Changing a nanobody against translation initiation factor IF-3

The target was translation initiation factor IF-3 from Chitinophagaceae, possibly just one domain of it. The site combined two helices with nearby loops and a strand, offering acidic, basic and hydrophobic side chains.

Target sequence: MTAPQNPGGGFSRPPGNNPRPPFSGPRRDGFRGKLPPRKEPEHRINNLIRSPQVRLVGDNVEVGIYSIQEAIRLSQEQGLDLVEISPNVDPPVCKIIDYNKFLYDKKKKEKEKKRKNF

Starting binder, a 122-residue nanobody: DVQLVESGGGSVQAGGSLRLSCAASGRSLSNYRVAWFRQAPGKEREFVVAIDWKNGITSYADSVKGRFTISVDNAKDTVYLQMNSLKPEDTAVYYCAARRRKVWVDNYLQYWGLGTQVTVSS

Modelled complex:
Amino acid sequence: MTAPQNPGGGFSRPPGNNPRPPFSGPRRDGFRGKLPPRKEPEHRINNLIRSPQVRLVGDNVEVGIYSIQEAIRLSQEQGLDLVEISPNVDPPVCKIIDYNKFLYDKKKKEKEKKRKNF
Amino acid sequence: DVQLVESGGGSVQAGGSLRLSCAASGRSLSNYRVAWFRQAPGKEREFVVAIDWKNGITSYADSVKGRFTISVDNAKDTVYLQMNSLKPEDTAVYYCAARRRKVWVDNYLQYWGLGTQVTVSS
């Protein structure tokens, strides 16, 4: 079954016009085949970030505190995502990076850490 | 609704090259960020590379950096993945995925192709 989801887009109104139960995805075997359904992203990105200010880090920005609007603008200029990497500090720490690559790097680092057994 | 079509898969000996293509059915991908993923038998799907169509910024997995190159062809509305110096461990089904660039749209809605098989023999 294809999801009848439309992206919603740039309209100012709430999510799409055929809201059925939240999309749960067609597959749940984890890491095989198509992507498993996701209820929420592991990290808040872009418009899901709730703080009005963020601290940007990384080598592709001038490190500092930015309004959420300016941080998003910078991410769009670079064709990347604004990723909230440390949500529990004020202001939350964010990085400008492709979200899929960020998840890949994080998973790789976690596997290396477990292999070292520390 | 976006329907992605991959092509260019096949079999090649180690050290060889293949070029994969990804296009949207009846729609340009120019407002999209396009990525390739791959999944080998018995392994988790993994990220390979992404490109922001509009500004050309790329992000590569370390395992393919220097061997794979992603590019766009505006005239054909197609994203290519040039795969050089192929190794048996590159054997996988390769999937094209696309999501919108705009940050105020649901950025988690990602469209997937059905995949194209790449087999690299020793």
């Amino acid at each position: 079954m294809t999801a009848p989801q439309n992206p919603g887009g740039g309209f100012s109104r709430p999510p799409g016009n055929n809201p059925r139960p939240p999309f749960s995805g067609p597959r749940r075997d984890g890491f095989r085949g198509k992507l498993p359904p996701r209820k929420e992203p592991e990290h808040r990105i872009n418009n899901l970030i709730r703080s009005p200010q963020v601290r940007l880090v990384g080598d592709n920005v001038e490190v500092g505190i930015y309004s959420i609007q300016e941080a998003i603008r910078l991410s769009q200029e670079q064709g990347l995502d604004l990723v909230e990497i440390s949500p529990n500090v004020d202001p939350p720490v964010c990085k400008i990076i492709d979200y899929n690559k960020f998840l890949y790097d994080k998973k790789k680092k976690e596997k290396e850490k477990k292999r070292k057994n520390f | 609704d976006v329907q992605l079509v991959e092509s260019g898969g096949g079999s090649v000996q180690a050290g060889g090259s293949l070029r994969l293509s990804c296009a949207a059915s009846g729609r340009s991908l120019s407002n999209y960020r396009v990525a390739w993923f791959r999944q080998a038998p018995g392994k988790e799907r993994e990220f390979v590379v992404a490109i922001d169509w509009k500004n050309g910024i790329t992000s590569y997995a370390d395992s393919v950096k220097g061997r794979f190159t992603i590019s766009v062809d505006n005239a054909k509305d197609t994203v290519y993945l040039q795969m050089n110096s192929l190794k048996p461990e590159d054997t996988a089904v390769y999937y094209c995925a696309a999501r919108r660039r705009k940050v105020w749209v649901d950025n988690y809605l990602q469209y997937w192709g059905l995949g194209t098989q790449v087999t690299v023999s020793s």

Numbering runs sequentially along each chain, without an antibody scheme. All structures and binding outcomes here were predictions, with no measurements behind them.

At the start, the binder's CDR1 and CDR2 loops lay against target residues Glu77 to Asp81. CDR3 reached target Asn46, Gln76 and Asn100, among others, while the framework rested along the helix bearing target Lys101 and Tyr104. Each mutant was made from, and compared with, the best binder so far, called the working design.

Under Leu109Tyr, in CDR3, predicted binding improved greatly. The leucine had made no steady contact, and the tyrosine only grazed target Asp98 and Asn100. The pose shifted, however, and binder Arg33 traded its salt bridge with target Asp81 for one with Asp98. The larger ring may have helped indirectly, by reseating the binder. This became the working design.

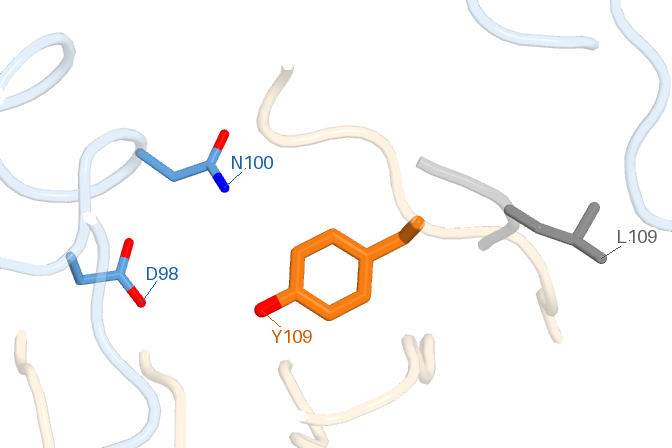
Leu109Tyr near target Asp98 and Asn100, overlaid on the new pose, with the old side chain gray, the new one orange and target residues blue. Only one of the repeated predictions is pictured each time, with dashes for its possible hydrogen bonds; the description keeps to bonds found in a majority of the models.

For Arg33Asn/Arg99His/Asp106His/Asn107Leu, spanning CDR1 and CDR3, the prediction was a large loss of affinity. No reliable pose emerged. Binder Arg33, Arg99 and Asp106 had formed salt bridges with target Asp98, Asp81 and Arg38, respectively, and binder Asn107 had hydrogen-bonded to target Asn100. Removing so much polar complementarity probably hurt, though no single mutation could be blamed.

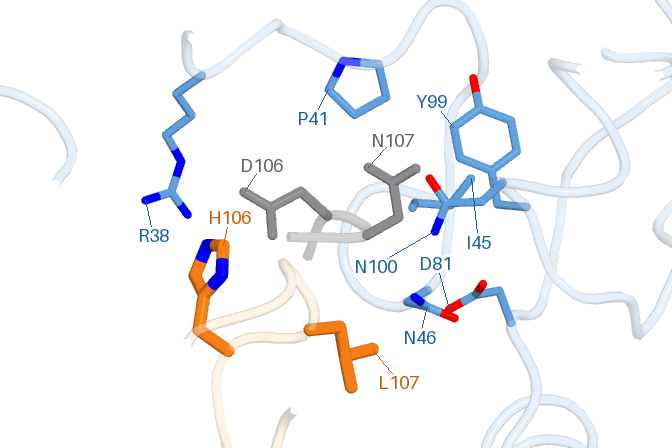
Asp106His and Asn107Leu laid onto the earlier pose, near target Arg38 and Asn100.

With Tyr108Glu in CDR3, modelled binding stayed about level with the working design. The tyrosine had packed against target Arg38, whereas the glutamate found no steady partner. Binder Asp106 lost its bridge to that arginine, but binder Asn107 gained a backbone hydrogen bond to target Asn100. The ring seemed dispensable, but the mutation was not kept.

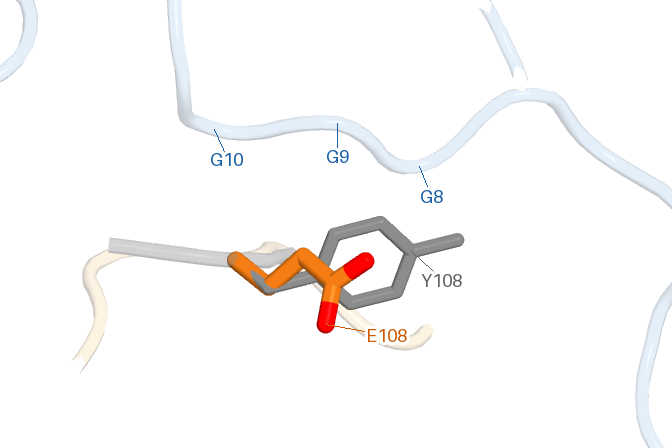
Tyr108Glu overlaid on the new pose, near target Gly8, Gly9 and Gly10.

Arg33Trp/Arg99Ser/Val103Phe/Tyr109Phe, in CDR1 and CDR3, was expected to weaken the complex severely. Its pose was uncertain. Neither tryptophan nor serine could replace the arginines' pairing with target aspartates, and phenylalanine may have crowded the spot where binder Val103 had met target Asn46 and Gln76.

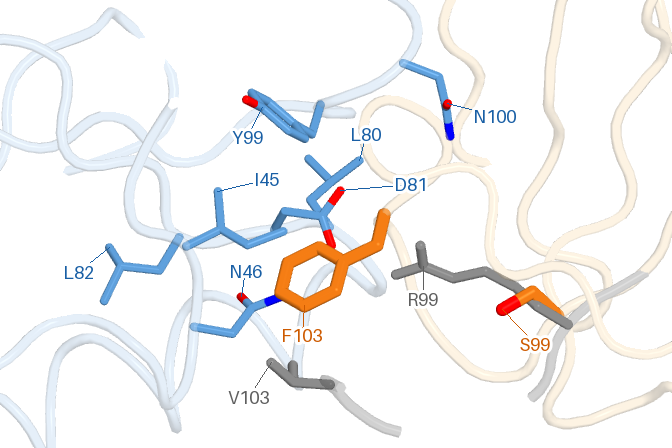
Val103Phe and Arg99Ser laid onto the earlier pose, near target Asn46 and Asp81.

Looking at the CDR3 pair Asp106Thr/Tyr108Leu, the computed verdict was unfavorable. Threonine gave up the salt bridge to target Arg38 and only brushed target Ile45. Leucine lost the tyrosine's packing on that arginine, and the pose moved. Unlike Tyr108Glu, this mutant left no acid at either position, which may have mattered beside a basic stretch of the target.

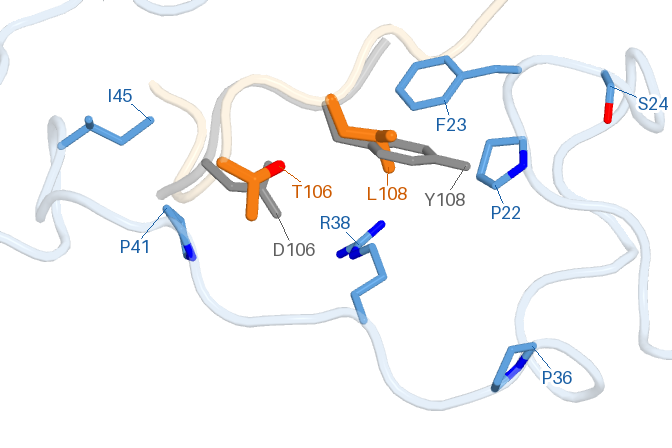
Tyr108Leu and Asp106Thr near target Arg38, Pro41 and Ile45.

Predicted affinity following Arg101Gly/Val105Phe, both in CDR3, turned out far lower. The complex could not be modelled with confidence. Binder Arg101 had hydrogen-bonded to the backbone of target Glu77, and binder Val105 had packed on target Leu48. Glycine may have loosened the loop, or phenylalanine may have fitted poorly.

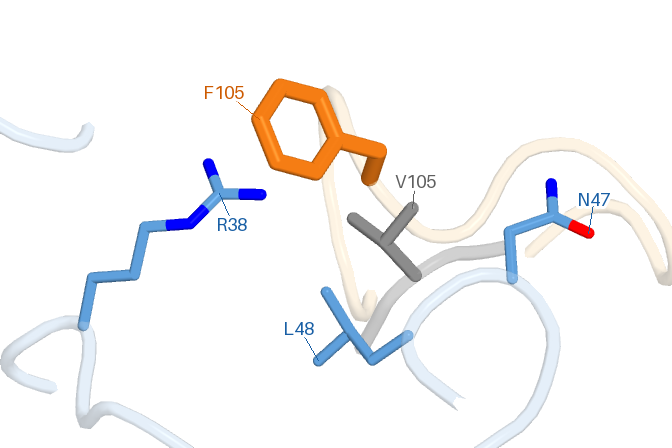
Val105Phe laid onto the earlier pose, near target Asn47 and Leu48.

Under the CDR3 set Lys102Ile/Val103Ala/Tyr108Glu/Gln110Asp, predicted binding improved. Binder Lys102 and Gln110 had lacked steady partners; now, in a shifted pose, isoleucine packed on target Gln76 and aspartate bridged to target Arg27 and Arg38. Binder Glu108 lay against target Arg38 and hydrogen-bonded to the backbone of target Lys39, while binder Ala103 kept only light contacts. Binder Arg33 now paired with both target Asp81 and Asp98. Added acidity plausibly suited the target's basic stretch, but the credit was shared, and all four mutations entered the working design.

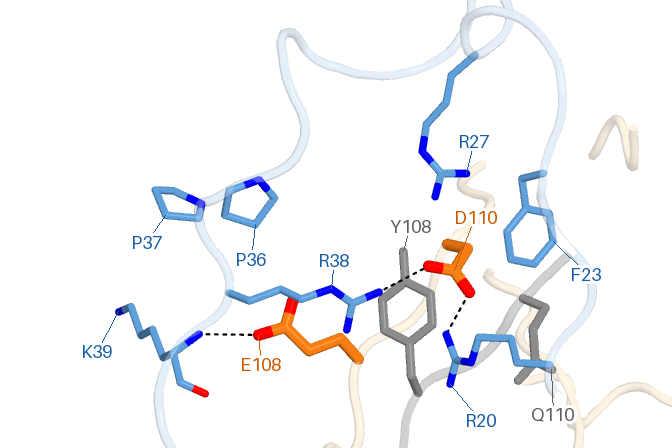
Tyr108Glu and Gln110Asp near target Arg27, Arg38 and Lys39.

The predicted outcome for Arg101Gln/Ala103Gln/Glu108Phe/Asp110Gln, again in CDR3, was a steep loss of affinity. No dependable pose was found. The mutant removed both new acids facing target Arg38, enlarged position 103, and replaced the arginine that had bonded to the backbone of target Gln76. Any of these could have contributed.

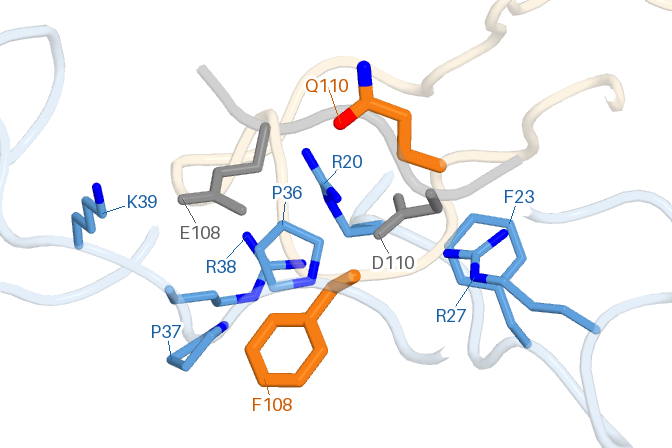
Glu108Phe and Asp110Gln laid onto the earlier pose, near target Arg27, Arg38 and Lys39.

Relative to the working design, Ser59Asn/Arg101His/Ala103Gly/Val105Gln, in CDR2 and CDR3, made modelled binding deteriorate sharply. The binder's placement was unclear. Its small Ser59 had fitted against target Asp98 and Lys101, and its Val105 against target Phe11. Crowding the former contact or making the latter polar may have been costly.

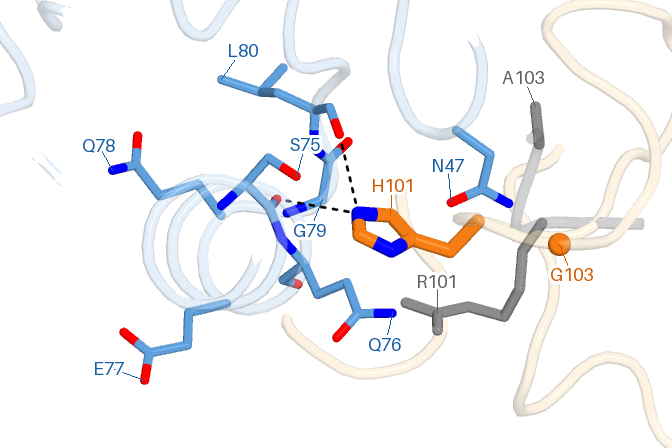
Arg101His and Ala103Gly near target Asn47 and Gln76 to Leu80.

Asp52Tyr/Arg99Lys/Ala103Leu/Asp110Tyr, also in CDR2 and CDR3, was expected to weaken the complex greatly. Binder Tyr52 extended the aspartate's contact with target Gly79 to Gln78, binder Leu103 packed on target Gln76, and binder Lys99 stayed peripheral. But position 110 lost its salt bridges, and the shifted pose pulled framework Phe37 off target Asn100. Local packing gains apparently could not compensate.

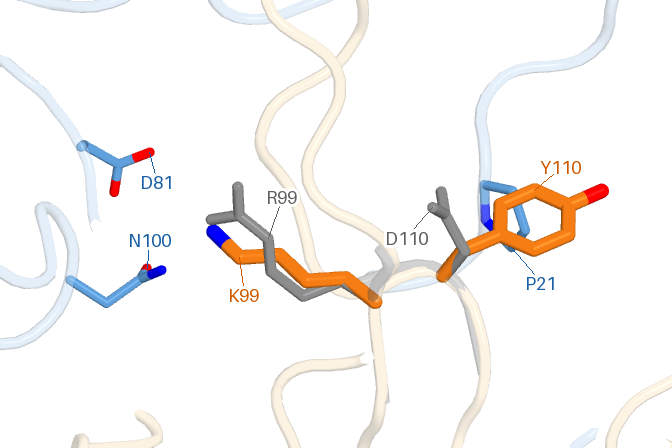
Asp110Tyr and Arg99Lys overlaid on the new pose, near target Pro21, Asp81 and Asn100.

For Arg33Val/Ile57Lys/Ile102Val/Asp106Glu, touching all three CDRs, the computed verdict was strongly unfavorable. No convincing pose remained. Valine could not reproduce binder Arg33's salt bridges, and lysine put a charge where binder Ile57 had packed on target Gln78. These seemed likelier causes than the two conservative CDR3 changes.

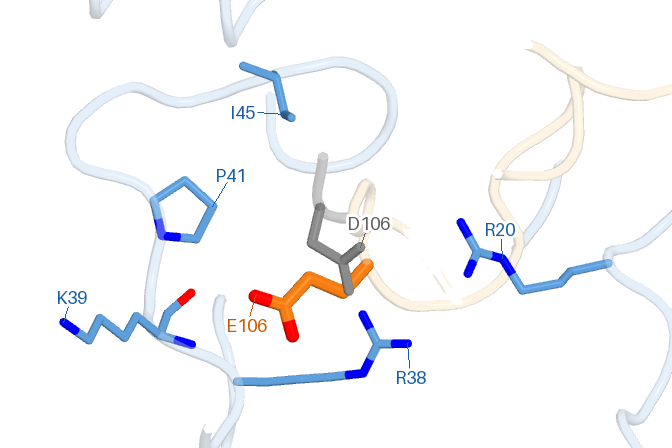
Asp106Glu laid onto the earlier pose, near target Arg20, Arg38 and Lys39.

Predicted affinity following Val105Ile in CDR3 was essentially unchanged. As the pose shifted, this position exchanged target Phe11 for Leu48, and binder Trp104 left target Pro14. One hydrophobic contact seemed as good as the other, and the working design kept its valine.

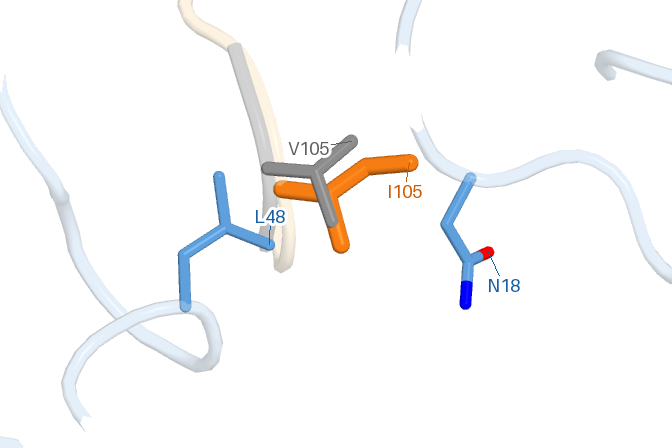
Val105Ile overlaid on the new pose, near target Asn18 and Leu48.

Under Ser28Thr/Arg101Gln, in CDR1 and CDR3, predicted binding was badly impaired. Position 28 had no steady contact before or after. Glutamine lost the arginine's hydrogen bond to the backbone of target Gln76 and found no replacement. In the altered pose, binder Ile102 left that same residue and binder Trp104 lost its backbone bond with target Asn47, suggesting that this part of CDR3 had come loose.

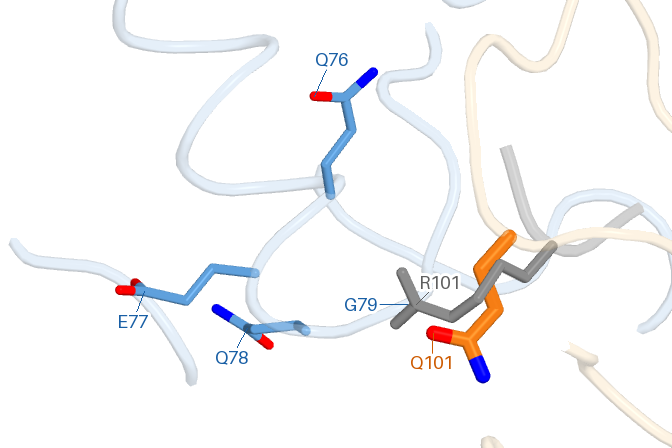
Arg101Gln near target Gln76 to Gly79.

For Asn55Arg/Ser59Glu/Trp104Leu/Glu108Gln, in CDR2 and CDR3, the prediction was a large loss of affinity. The pose was unresolved. Binder Asn55 had hydrogen-bonded to the backbone of target Glu77 and Gln78, and binder Trp104 had packed on target Arg13, Pro14 and Asn17. Besides disturbing these contacts, the mutant risked repulsion between binder Glu59 and target Asp98.

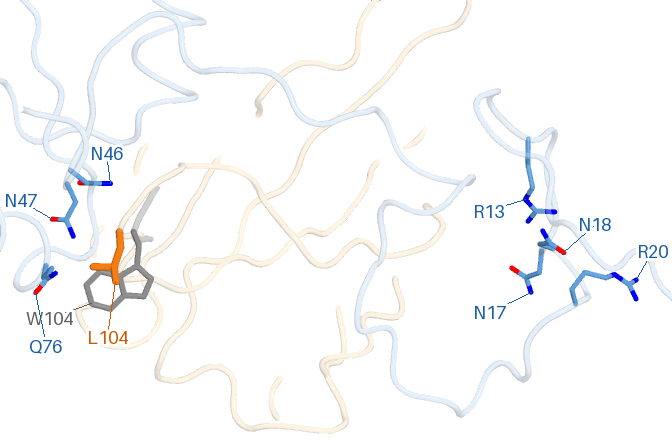
Trp104Leu near target Arg13, Asn17 and Asn47.

With Tyr32Glu/Arg33Tyr/Arg99Ser/Asp106Asn, in CDR1 and CDR3, modelled binding fell far below the working design. No trustworthy pose appeared. Binder Tyr32 and Arg99 had contributed little direct contact, so the lost charge pairs, binder Arg33 with the target aspartates and binder Asp106 with target Arg38, were the more obvious suspects.

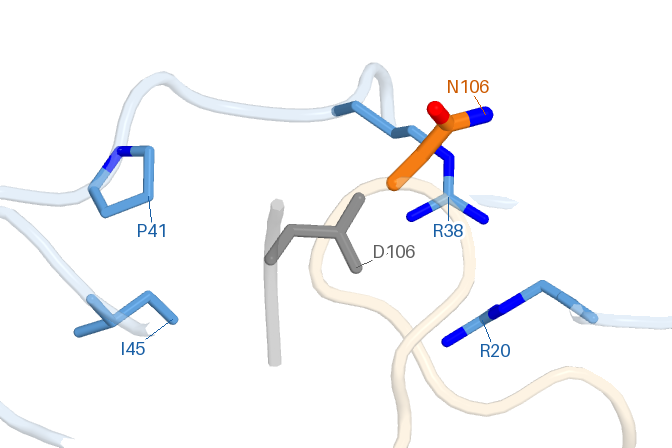
Asp106Asn laid onto the earlier pose, near target Arg20 and Arg38.

Asp52Phe/Arg101Gln, in CDR2 and CDR3, was expected to strengthen the complex. Phenylalanine covered target Gln78 as well as Gly79. Glutamine, in place of the arginine's backbone contact, hydrogen-bonded to target Gln76 and the backbone of Leu80, and packed on Gln76 and Gly79. The pose shifted, and the backbone of binder Ile102 and Ala103 gained hydrogen bonds to the target. Because the same glutamine had found no partner alongside Ser28Thr, its fit probably depended on its surroundings. Both mutations joined the working design.

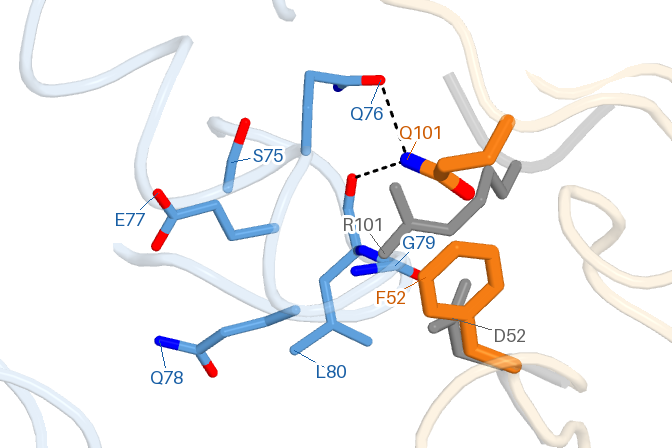
Arg101Gln and Asp52Phe overlaid on the new pose, near target Gln76 to Leu80.

Looking at Arg33Ser/Asn55Ala/Ile102Tyr/Tyr109Asp, across all three CDRs, the computed verdict was heavily unfavorable. The binder had no settled pose. Serine and alanine could not maintain the bonds of binder Arg33 and Asn55 along target Glu77 to Asp81, and binder Asp109 may have been repelled by target Asp98.

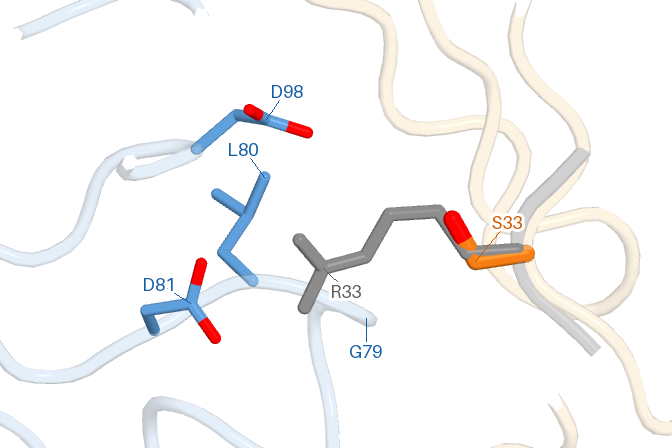
Arg33Ser laid onto the earlier pose, near target Gly79, Leu80, Asp81 and Asp98.

Predicted affinity following Tyr109Gly in CDR3 turned out far lower. This one change left no confident model of the complex. The tyrosine's slight contacts with target Asp98 and Asn100 did not explain so large an effect; its ring may instead have supported the shape of CDR3.

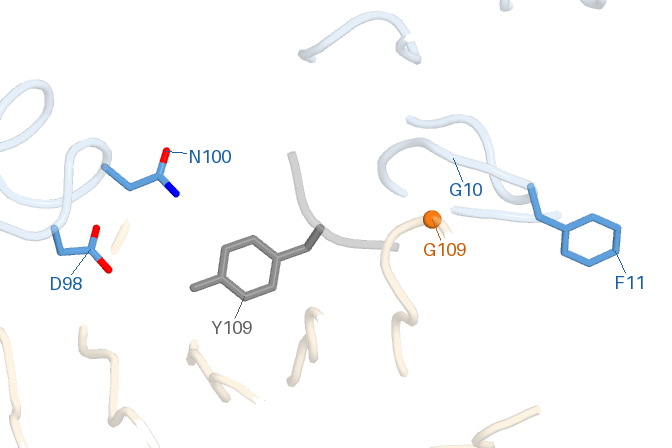
Tyr109Gly laid onto the earlier pose, near target Asp98 and Asn100.

Under Ala103Leu/Asn107Tyr, both in CDR3, predicted binding was impaired. Leucine reached target Ile72 but lost the alanine's backbone bonds to target Asn47 and Gln76. Tyrosine added packing on target Pro41, Ile45 and Leu103 but gave up the asparagine's side-chain bond to target Asn100. The pose shifted and binder Ser59 lost its contacts, so the added bulk seemed to cost more than it gained.

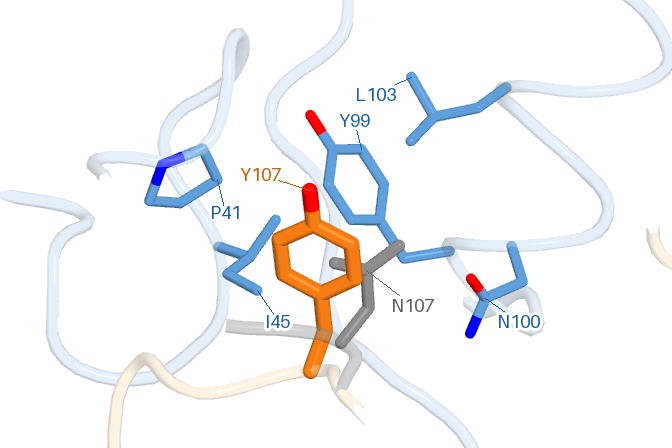
Asn107Tyr overlaid on the new pose, near target Ile45, Tyr99 and Asn100.

The best design overall carried Asp52Phe/Arg101Gln/Lys102Ile/Val103Ala/Tyr108Glu/Leu109Tyr/Gln110Asp. It had a confidently modelled interface and was predicted to bind far better than the starting nanobody.

Final sequence: DVQLVESGGGSVQAGGSLRLSCAASGRSLSNYRVAWFRQAPGKEREFVVAIFWKNGITSYADSVKGRFTISVDNAKDTVYLQMNSLKPEDTAVYYCAARRQIAWVDNEYDYWGLGTQVTVSS

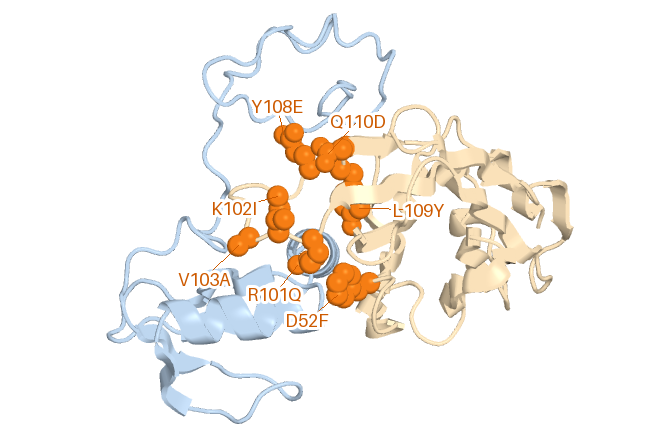
The final complex, with the target pale blue, the binder pale orange and the changed side chains as orange spheres.

The predictions favored a binder that gripped target Gln76 to Asp81 from several sides. Binder Arg33 supplied a long, positive side chain for target Asp81 and Asp98, Phe52 and Ile57 supplied packing surfaces, and Asn55 and Gln101 supplied amides for hydrogen bonds, with Gln101 favored only alongside Phe52. Against the target's Asn100 to Tyr104, they favored the binder's framework phenylalanines 37 and 47, small Ser59 and polar Asn107.

Elsewhere in CDR3, they favored alanine at 103, valine or isoleucine at 105, and tyrosine at 109, the only gain traced to a single mutation. Acids at 106, 108 and 110 appeared to suit the target's basic stretch, although those contacts were absent from the final model. Glycine at 109 was clearly disfavored. Replacing Arg33, stripping those acids and adding bulk at 103 also looked best avoided, though each was tested only together with other mutations.